# Editing a minibinder against bile acid 7-alpha dehydratase

The target was bile acid 7-alpha dehydratase from Actinomycetes, in a sequence that may represent one domain of the protein. Its binding site was built from helices, strands and loops, and mixed aromatic and aliphatic side chains with polar and charged ones.

Target sequence: MSDIDEIKQVKYRYLRALDTKNWDDFADTLTEDVEGRYGESIGEEHHFTNRDDLVGFMRNSLGPEILTEHRVNHPEITVDGDEATATWYLQDRVIAPDFNFMLIGAGFYHDRYRRTPDGWKISETGYDRTYDASMKLDALEFKVKAGRALNI

Starting 90-residue minibinder: MKEKKVIKFLKKLQKELEGKVKSFEEAVELIRKRVENYPEEKMEFSAVEDKELFIIRLLVDVEETLNGYMFVIDKKKKKVELFKVSDVIG

Predicted complex (target, then binder):
Amino acid sequence: MSDIDEIKQVKYRYLRALDTKNWDDFADTLTEDVEGRYGESIGEEHHFTNRDDLVGFMRNSLGPEILTEHRVNHPEITVDGDEATATWYLQDRVIAPDFNFMLIGAGFYHDRYRRTPDGWKISETGYDRTYDASMKLDALEFKVKAGRALNI
Amino acid sequence: MKEKKVIKFLKKLQKELEGKVKSFEEAVELIRKRVENYPEEKMEFSAVEDKELFIIRLLVDVEETLNGYMFVIDKKKKKVELFKVSDVIG
Repeated sequence: MSDIDEIKQVKYRYLRALDTKNWDDFADTLTEDVEGRYGESIGEEHHFTNRDDLVGFMRNSLGPEILTEHRVNHPEITVDGDEATATWYLQDRVIAPDFNFMLIGAGFYHDRYRRTPDGWKISETGYDRTYDASMKLDALEFKVKAGRALNI
Repeated sequence: MKEKKVIKFLKKLQKELEGKVKSFEEAVELIRKRVENYPEEKMEFSAVEDKELFIIRLLVDVEETLNGYMFVIDKKKKKVELFKVSDVIG
């Protein structure tokens, strides 16, 4: 398997683990010193500086009551020795029935990867949006059922 | 802009939560009081508690755009983080 193919597999596993709430699998895609850099809507970038903090945040904020779907395509990947960068198109959906909330959106992940003894891992991640759109579920009689693929 | 005003309100509320909150019930009551008294935009909220955290999510319709925000309150560290939901969902 080429380096690019392995890097793709790591990203796909990251998103499957995230969307199925498999936090052990999610953590395994990340370096221990991973950095997460997320949006500035509140006035400053949210910056996570290690795996435990990033995973803990995602586990807590995207708990079993929050349904997510992340799709990525069209990566632009550059490999330089034991490091790589990638830009991924992102399309996502979030459905939060207990919050009466739904969001769809798109954007780009800006990832870095590092080759480790256990294979390629994500060493930096985060995304910027091109758009998001939100609505209240009760405006649409939008009925939601979670499936058994969620690890909850 | 109206969202900046909402964010300023939420940042003030963030500091109040850090300084005053000793329990989930106090957090919910403080949020309810402040949200009900916000003069311009209707805000809805929900709250959950788990073993280590209180999580409070707010919806506000600002300038015909629905925005979601959340507070993540760490029981041990007494730290409150404020996020816009669209910034941090993956």

All structures and outcomes described here were computed, and none was measured in a laboratory. Each mutant was made from, and compared with, the best design so far, called the baseline.

## Mutant 1: K11L + S86D

In the binder's first helix, K11 touched target I42 and hydrogen-bonded to its backbone. S86, in the binder's C-terminal loop, lay against target D132 and made backbone hydrogen bonds to target Y127 and R129.

Predicted affinity fell. L11 still touched I42 but lost the hydrogen bond, while D86 kept its backbone bonds but brought a negative charge close to D132. The lost bond, the repulsion or both could have been responsible. Neither edit was kept.

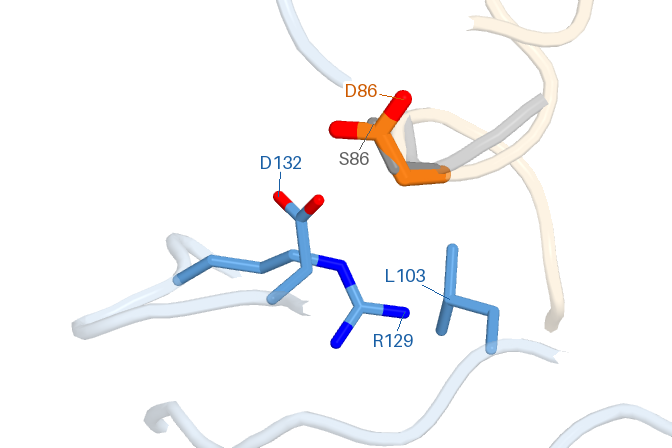
S86D, with the old side chain in gray, the new one in orange, and target L103, R129 and D132 in blue. In every panel, a dashed line is a polar contact in that particular model; the text goes by what most predictions agree on, which may be fewer bonds.

## Mutant 2: G90N

The binder's last residue, G90, hydrogen-bonded through its backbone to target Y14, Y38 and Y109.

Asparagine was predicted to destabilize the complex and was discarded. It rested against target Y109 and Y127, but the terminal hydrogen bonds disappeared, as did the bond from binder V88 to Y127. Having no side chain probably let glycine bring its backbone within reach of the tyrosine hydroxyls.

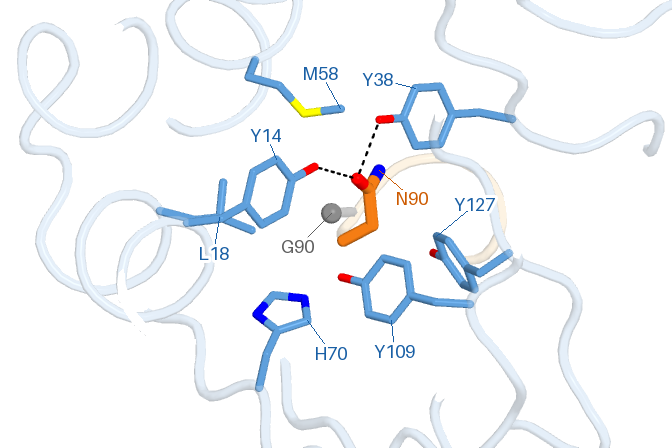
G90N among target Y14, Y38, H70, Y109 and Y127.

## Mutant 3: K84D

K84, on the binder's fourth strand, lay against target loop residues S41 and I42.

Predicted affinity fell sharply, so lysine stayed. Aspartate only grazed target E40 and I42, and binder K11 lost its hydrogen bond to I42. A short acidic side chain near E40 may have repelled this loop and loosened the neighboring contacts.

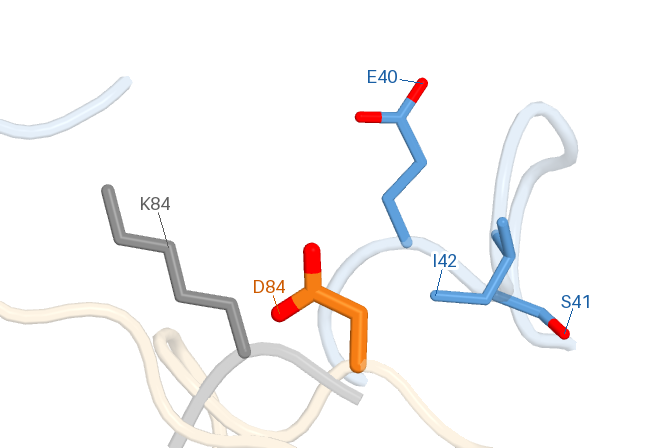
K84D beside target E40, S41 and I42.

## Mutant 4: D87L

Binder D87 touched target G39 and hydrogen-bonded to both the side chain and backbone of target S41. Its own backbone bonded to target Y127.

This edit was predicted to impair binding and was dropped. Leucine touched S41 without hydrogen bonding, and the backbones of binder residues 87 and 88 both lost their bonds to Y127. The aspartate likely anchored the binder's tail in a way that a hydrocarbon side chain could not.

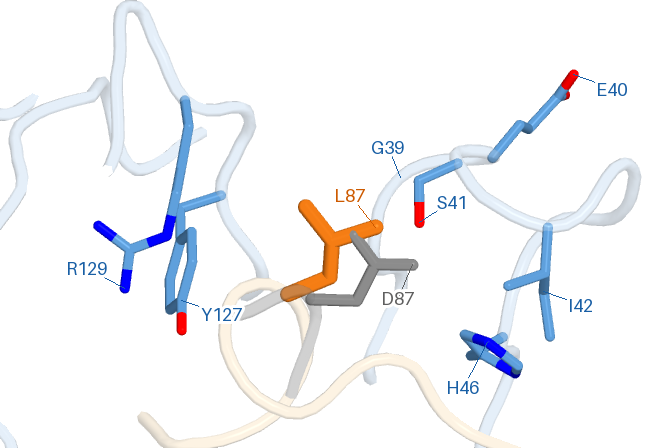
D87L near target G39, S41 and Y127.

## Mutant 5: E81T + I89V

E81, on the binder's fourth strand, had no consistent target contact. In the tail, I89 nestled against target L62, V94 and L103, with backbone hydrogen bonds to target H70 and Y127.

Predicted binding was essentially unchanged, and the baseline stood. T81 likewise found no steady partner, while V89 gave up L103 but retained L62, V94 and the hydrogen bonds. A slightly smaller branched side chain appeared to be tolerated there.

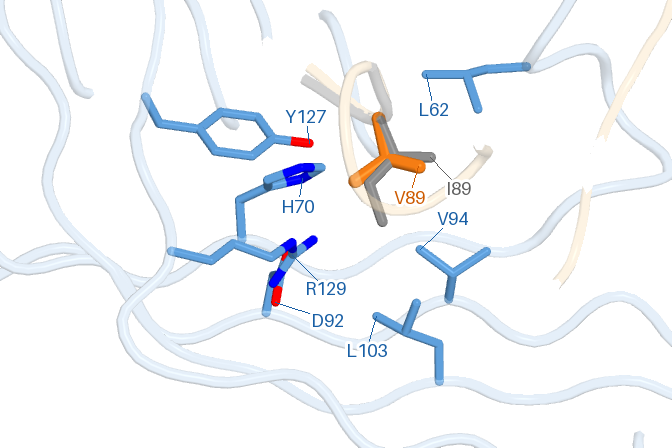
I89V among target L62, H70, V94, L103 and Y127.

## Mutant 6: I55L

On the binder's second strand, I55 leaned against target N60.

Predicted affinity held about level, and the edit was not adopted. Leucine made only glancing contact with target N60 and S61, suggesting that the exact fit against this polar stretch of helix mattered little.

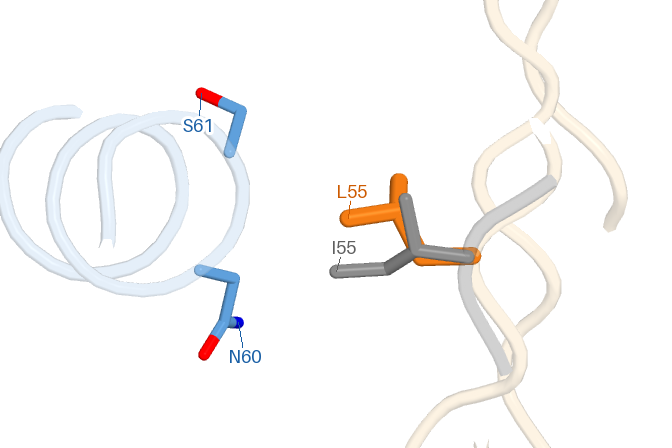
I55L beside target N60 and S61.

## Mutant 7: Y69M + D87I

Y69, on the binder's third strand, touched target I42, while binder D87 was hydrogen-bonded to target S41 and Y127.

The pair was predicted to destabilize the complex and was rejected. M69 still reached I42. I87 met target Y38 and S41 and kept the backbone bond to Y127, but the bonds to S41 were gone. That loss, shared with D87L, was a plausible cause, although a contribution from Y69M could not be excluded.

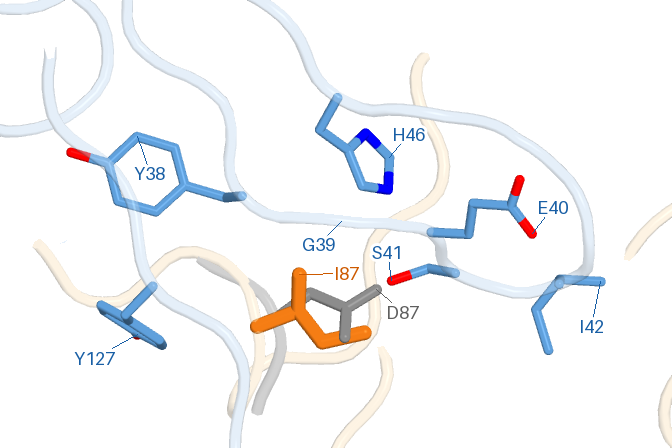
D87I near target Y38, S41 and Y127.

## Mutant 8: V48K + K84S

V48, on the binder's first strand, had no lasting contact with the target, whereas binder K84 rested on target S41 and I42.

There was little change in predicted binding, and neither edit was retained. K48 formed a salt bridge with target E65, and S84 hydrogen-bonded to S41. Set beside K84D, this suggested that adding negative charge was more costly than losing lysine, though V48K might have masked a penalty.

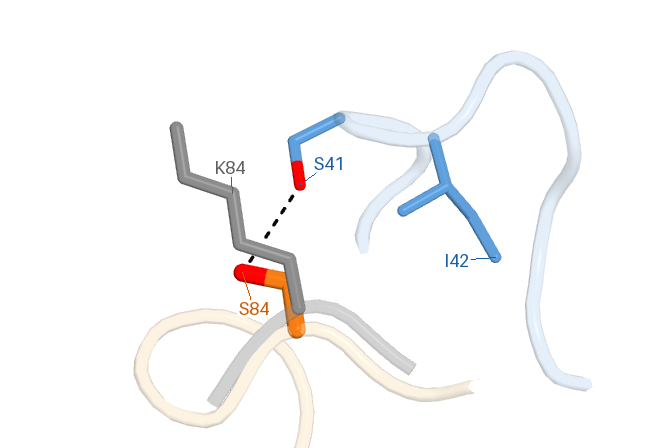
K84S beside target S41 and I42.

## Mutant 9: L59K

L59, on the binder's second strand, sat against the aromatic residues F99 and F101 of the target.

Predicted binding was reduced, so leucine remained. Lysine touched F99 and hydrogen-bonded to the backbone of target D98, but left F101. The salt bridge from binder E44 to target K136 also broke. A long, charged side chain probably fitted this hydrophobic patch poorly.

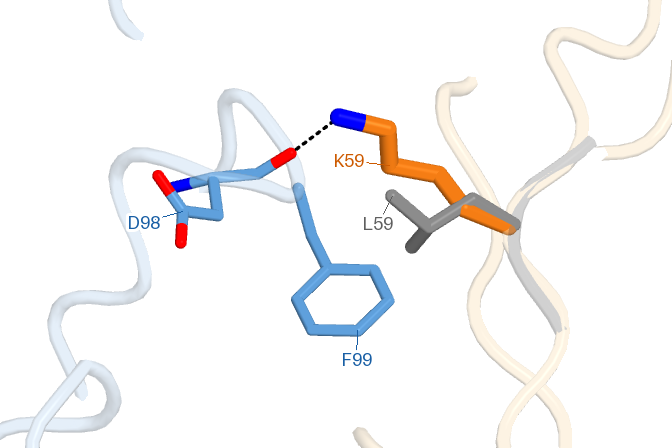
L59K near target D98 and F99, with the old binder superimposed on the new pose.

## Mutant 10: L58V + G68A

On the binder's second and third strands, L58 just brushed target F99 and G68 just brushed target F101.

Together the edits left predicted affinity about the same and were not carried forward. V58 stayed at the fringe, while A68 settled against both phenylalanines. This added contact brought the pair no evident benefit.

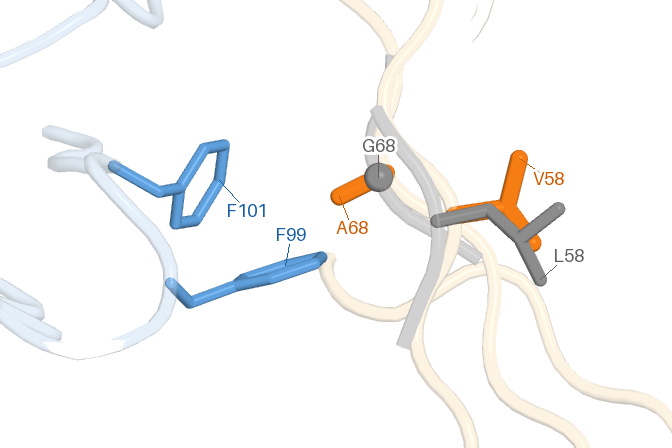
L58V + G68A beside target F99 and F101.

## Mutant 11: F83D

F83, on the binder's fourth strand, lay against target H46 and F57.

With aspartate, predicted affinity fell, and the baseline was kept. D83 touched F57 but no longer H46, and binder K84 lost contact with target I42. Exchanging a broad ring for a small charged group likely sacrificed favorable aromatic packing.

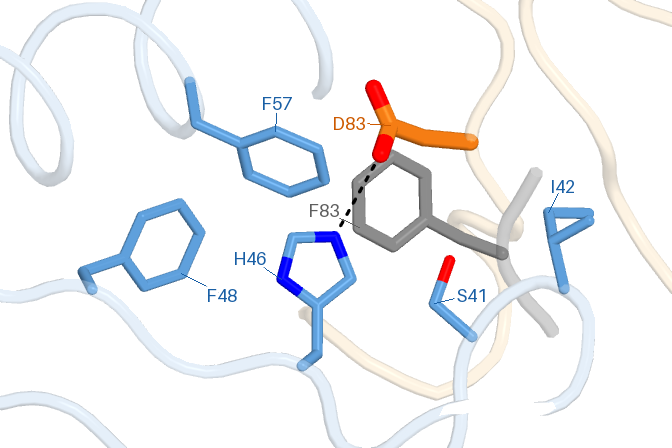
F83D near target I42, H46, F48 and F57.

## Mutant 12: I7W + G68L

I7, in the binder's first helix, touched target I42, and binder G68 scarcely reached target F101.

The complex was predicted to be about as stable as before, so both edits were set aside. W7 contacted target I42 and E44, and L68 contacted F101. Binder K11 traded its hold on I42 for a salt bridge with target E44, while binder L59 left target F99. Gains and losses may have cancelled.

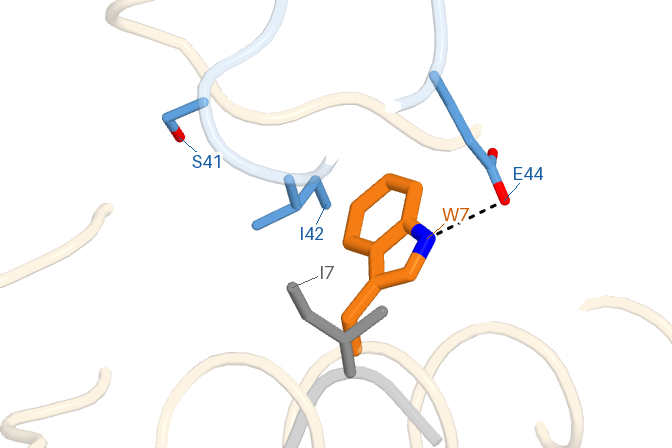
I7W beside target S41, I42 and E44.

## Mutant 13: L59F

This edit put an aromatic ring where binder L59 met target F99 and F101.

It was predicted to impair binding and was discarded. F59 touched both target rings, but binder K11 and Y69 lost their packing against target I42, and binder D61 replaced binder E44 as the salt-bridge partner of target K136. The extra bulk may have shifted the binder on the surface.

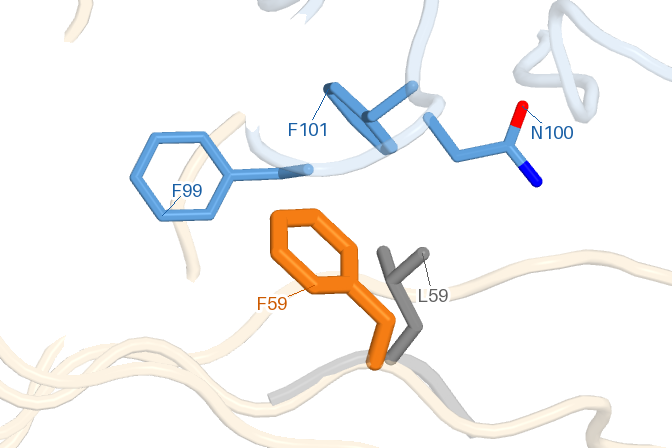
L59F beside target F99, N100 and F101.

## Mutant 14: L59S

Here a small polar residue replaced binder L59 at its contact with target F99 and F101.

Predicted binding was roughly unchanged, and leucine stayed in the baseline. Serine touched both phenylalanines and hydrogen-bonded to the F99 backbone, while binder E44 kept its salt bridge to target K136. Taken with L59K and L59F, this suggested that compactness mattered more here than hydrophobicity.

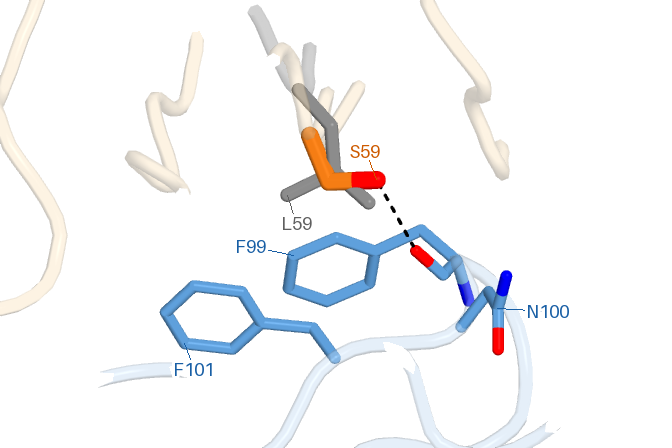
L59S beside target F99, N100 and F101.

## Mutant 15: R57V

R57, on the binder's second strand, formed a salt bridge with target E65, hydrogen-bonded to the backbone of target S61, and touched target I66 and F99.

Predicted affinity rose, and R57V entered the baseline. Valine retained only the F99 contact, but binder S46 and V48 now reached that ring too, and V48 also met target D98. Removing the long arginine probably let the binder's sheet close around F99, outweighing polar bonds that often contribute little when exposed to water.

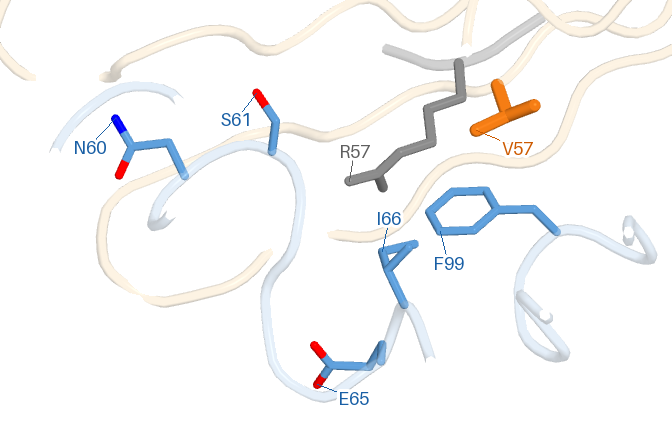
R57V near target S61, E65, I66 and F99.

## Mutant 16: V72L + I89V

In the new baseline, V72 on the binder's third strand touched target N60 and S61. Binder I89 touched target V94 and made backbone hydrogen bonds to target H70 and Y127.

The pair was predicted to stabilize the complex, and both edits joined R57V in the baseline. With their earlier contacts intact, L72 extended to target F57 and V89 pressed against Y127. Binder V88 also gained target F48. Fuller hydrophobic packing was a likely explanation. I89V had been neutral alongside E81T, but neither of the present edits was tried alone, so the gain could be assigned only to the pair.

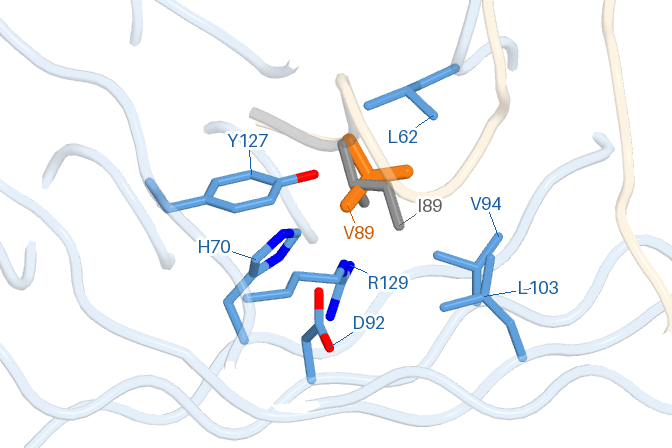
I89V among target H70, V94, L103 and Y127.

## Mutant 17: I7V + D61E

Binder I7 rested on target I42, while D61, on the binder's second strand, had no steady partner on the target.

Predicted affinity hardly moved, and neither edit was kept. V7 still touched I42, and E61 made no lasting contact, so these conservative changes apparently left the interface much as it was.

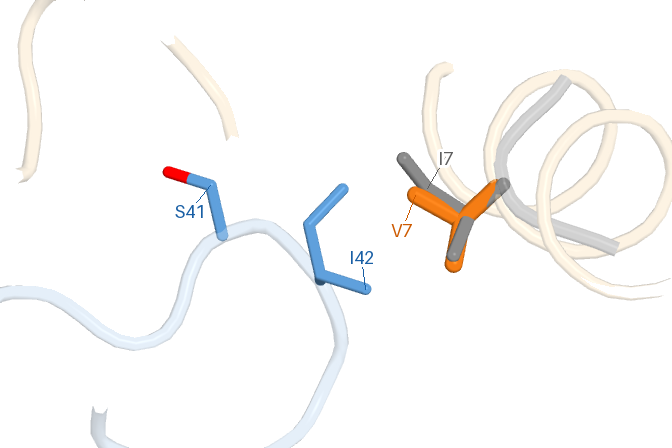
I7V beside target S41 and I42.

## The final design

The best design was mutant 16, which carried R57V + V72L + I89V. Its predicted binding was greatly improved over that of the starting design, and its interface was modelled with confidence.

Final sequence: MKEKKVIKFLKKLQKELEGKVKSFEEAVELIRKRVENYPEEKMEFSAVEDKELFIIVLLVDVEETLNGYMFLIDKKKKKVELFKVSDVVG

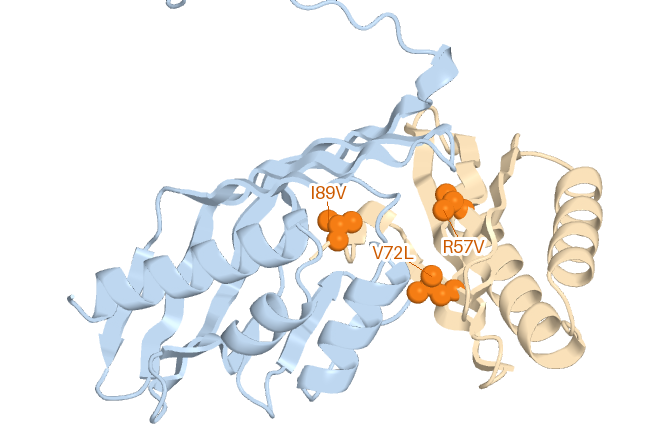
The final complex, with the target in pale blue, the binder in pale orange, and side chains that differ from the start as orange spheres.

## What this target wants from a binder

The predictions favored a binder tail, residues 86 to 90, held by backbone hydrogen bonds to the target's tyrosines, H70 and R129. That tail did best with aspartate at 87 to bond with target S41, a branched hydrophobic residue at 89, and glycine at 90. Serine at 86 avoided placing a negative charge beside target D132.

On the binder's sheet, the predictions favored valine over arginine at 57, against target F99, and a side chain no larger than leucine at 59. Phenylalanine at 83 covered target H46 and F57, and leucine at 72, favored together with valine at 89, also reached F57. Position 84 accepted lysine or, alongside V48K, serine.

The predictions argued most strongly against aspartate at binder position 84, near target E40. They also disfavored aspartate at 83, hydrophobic replacements at 87, asparagine at 90, and long or bulky side chains at 59.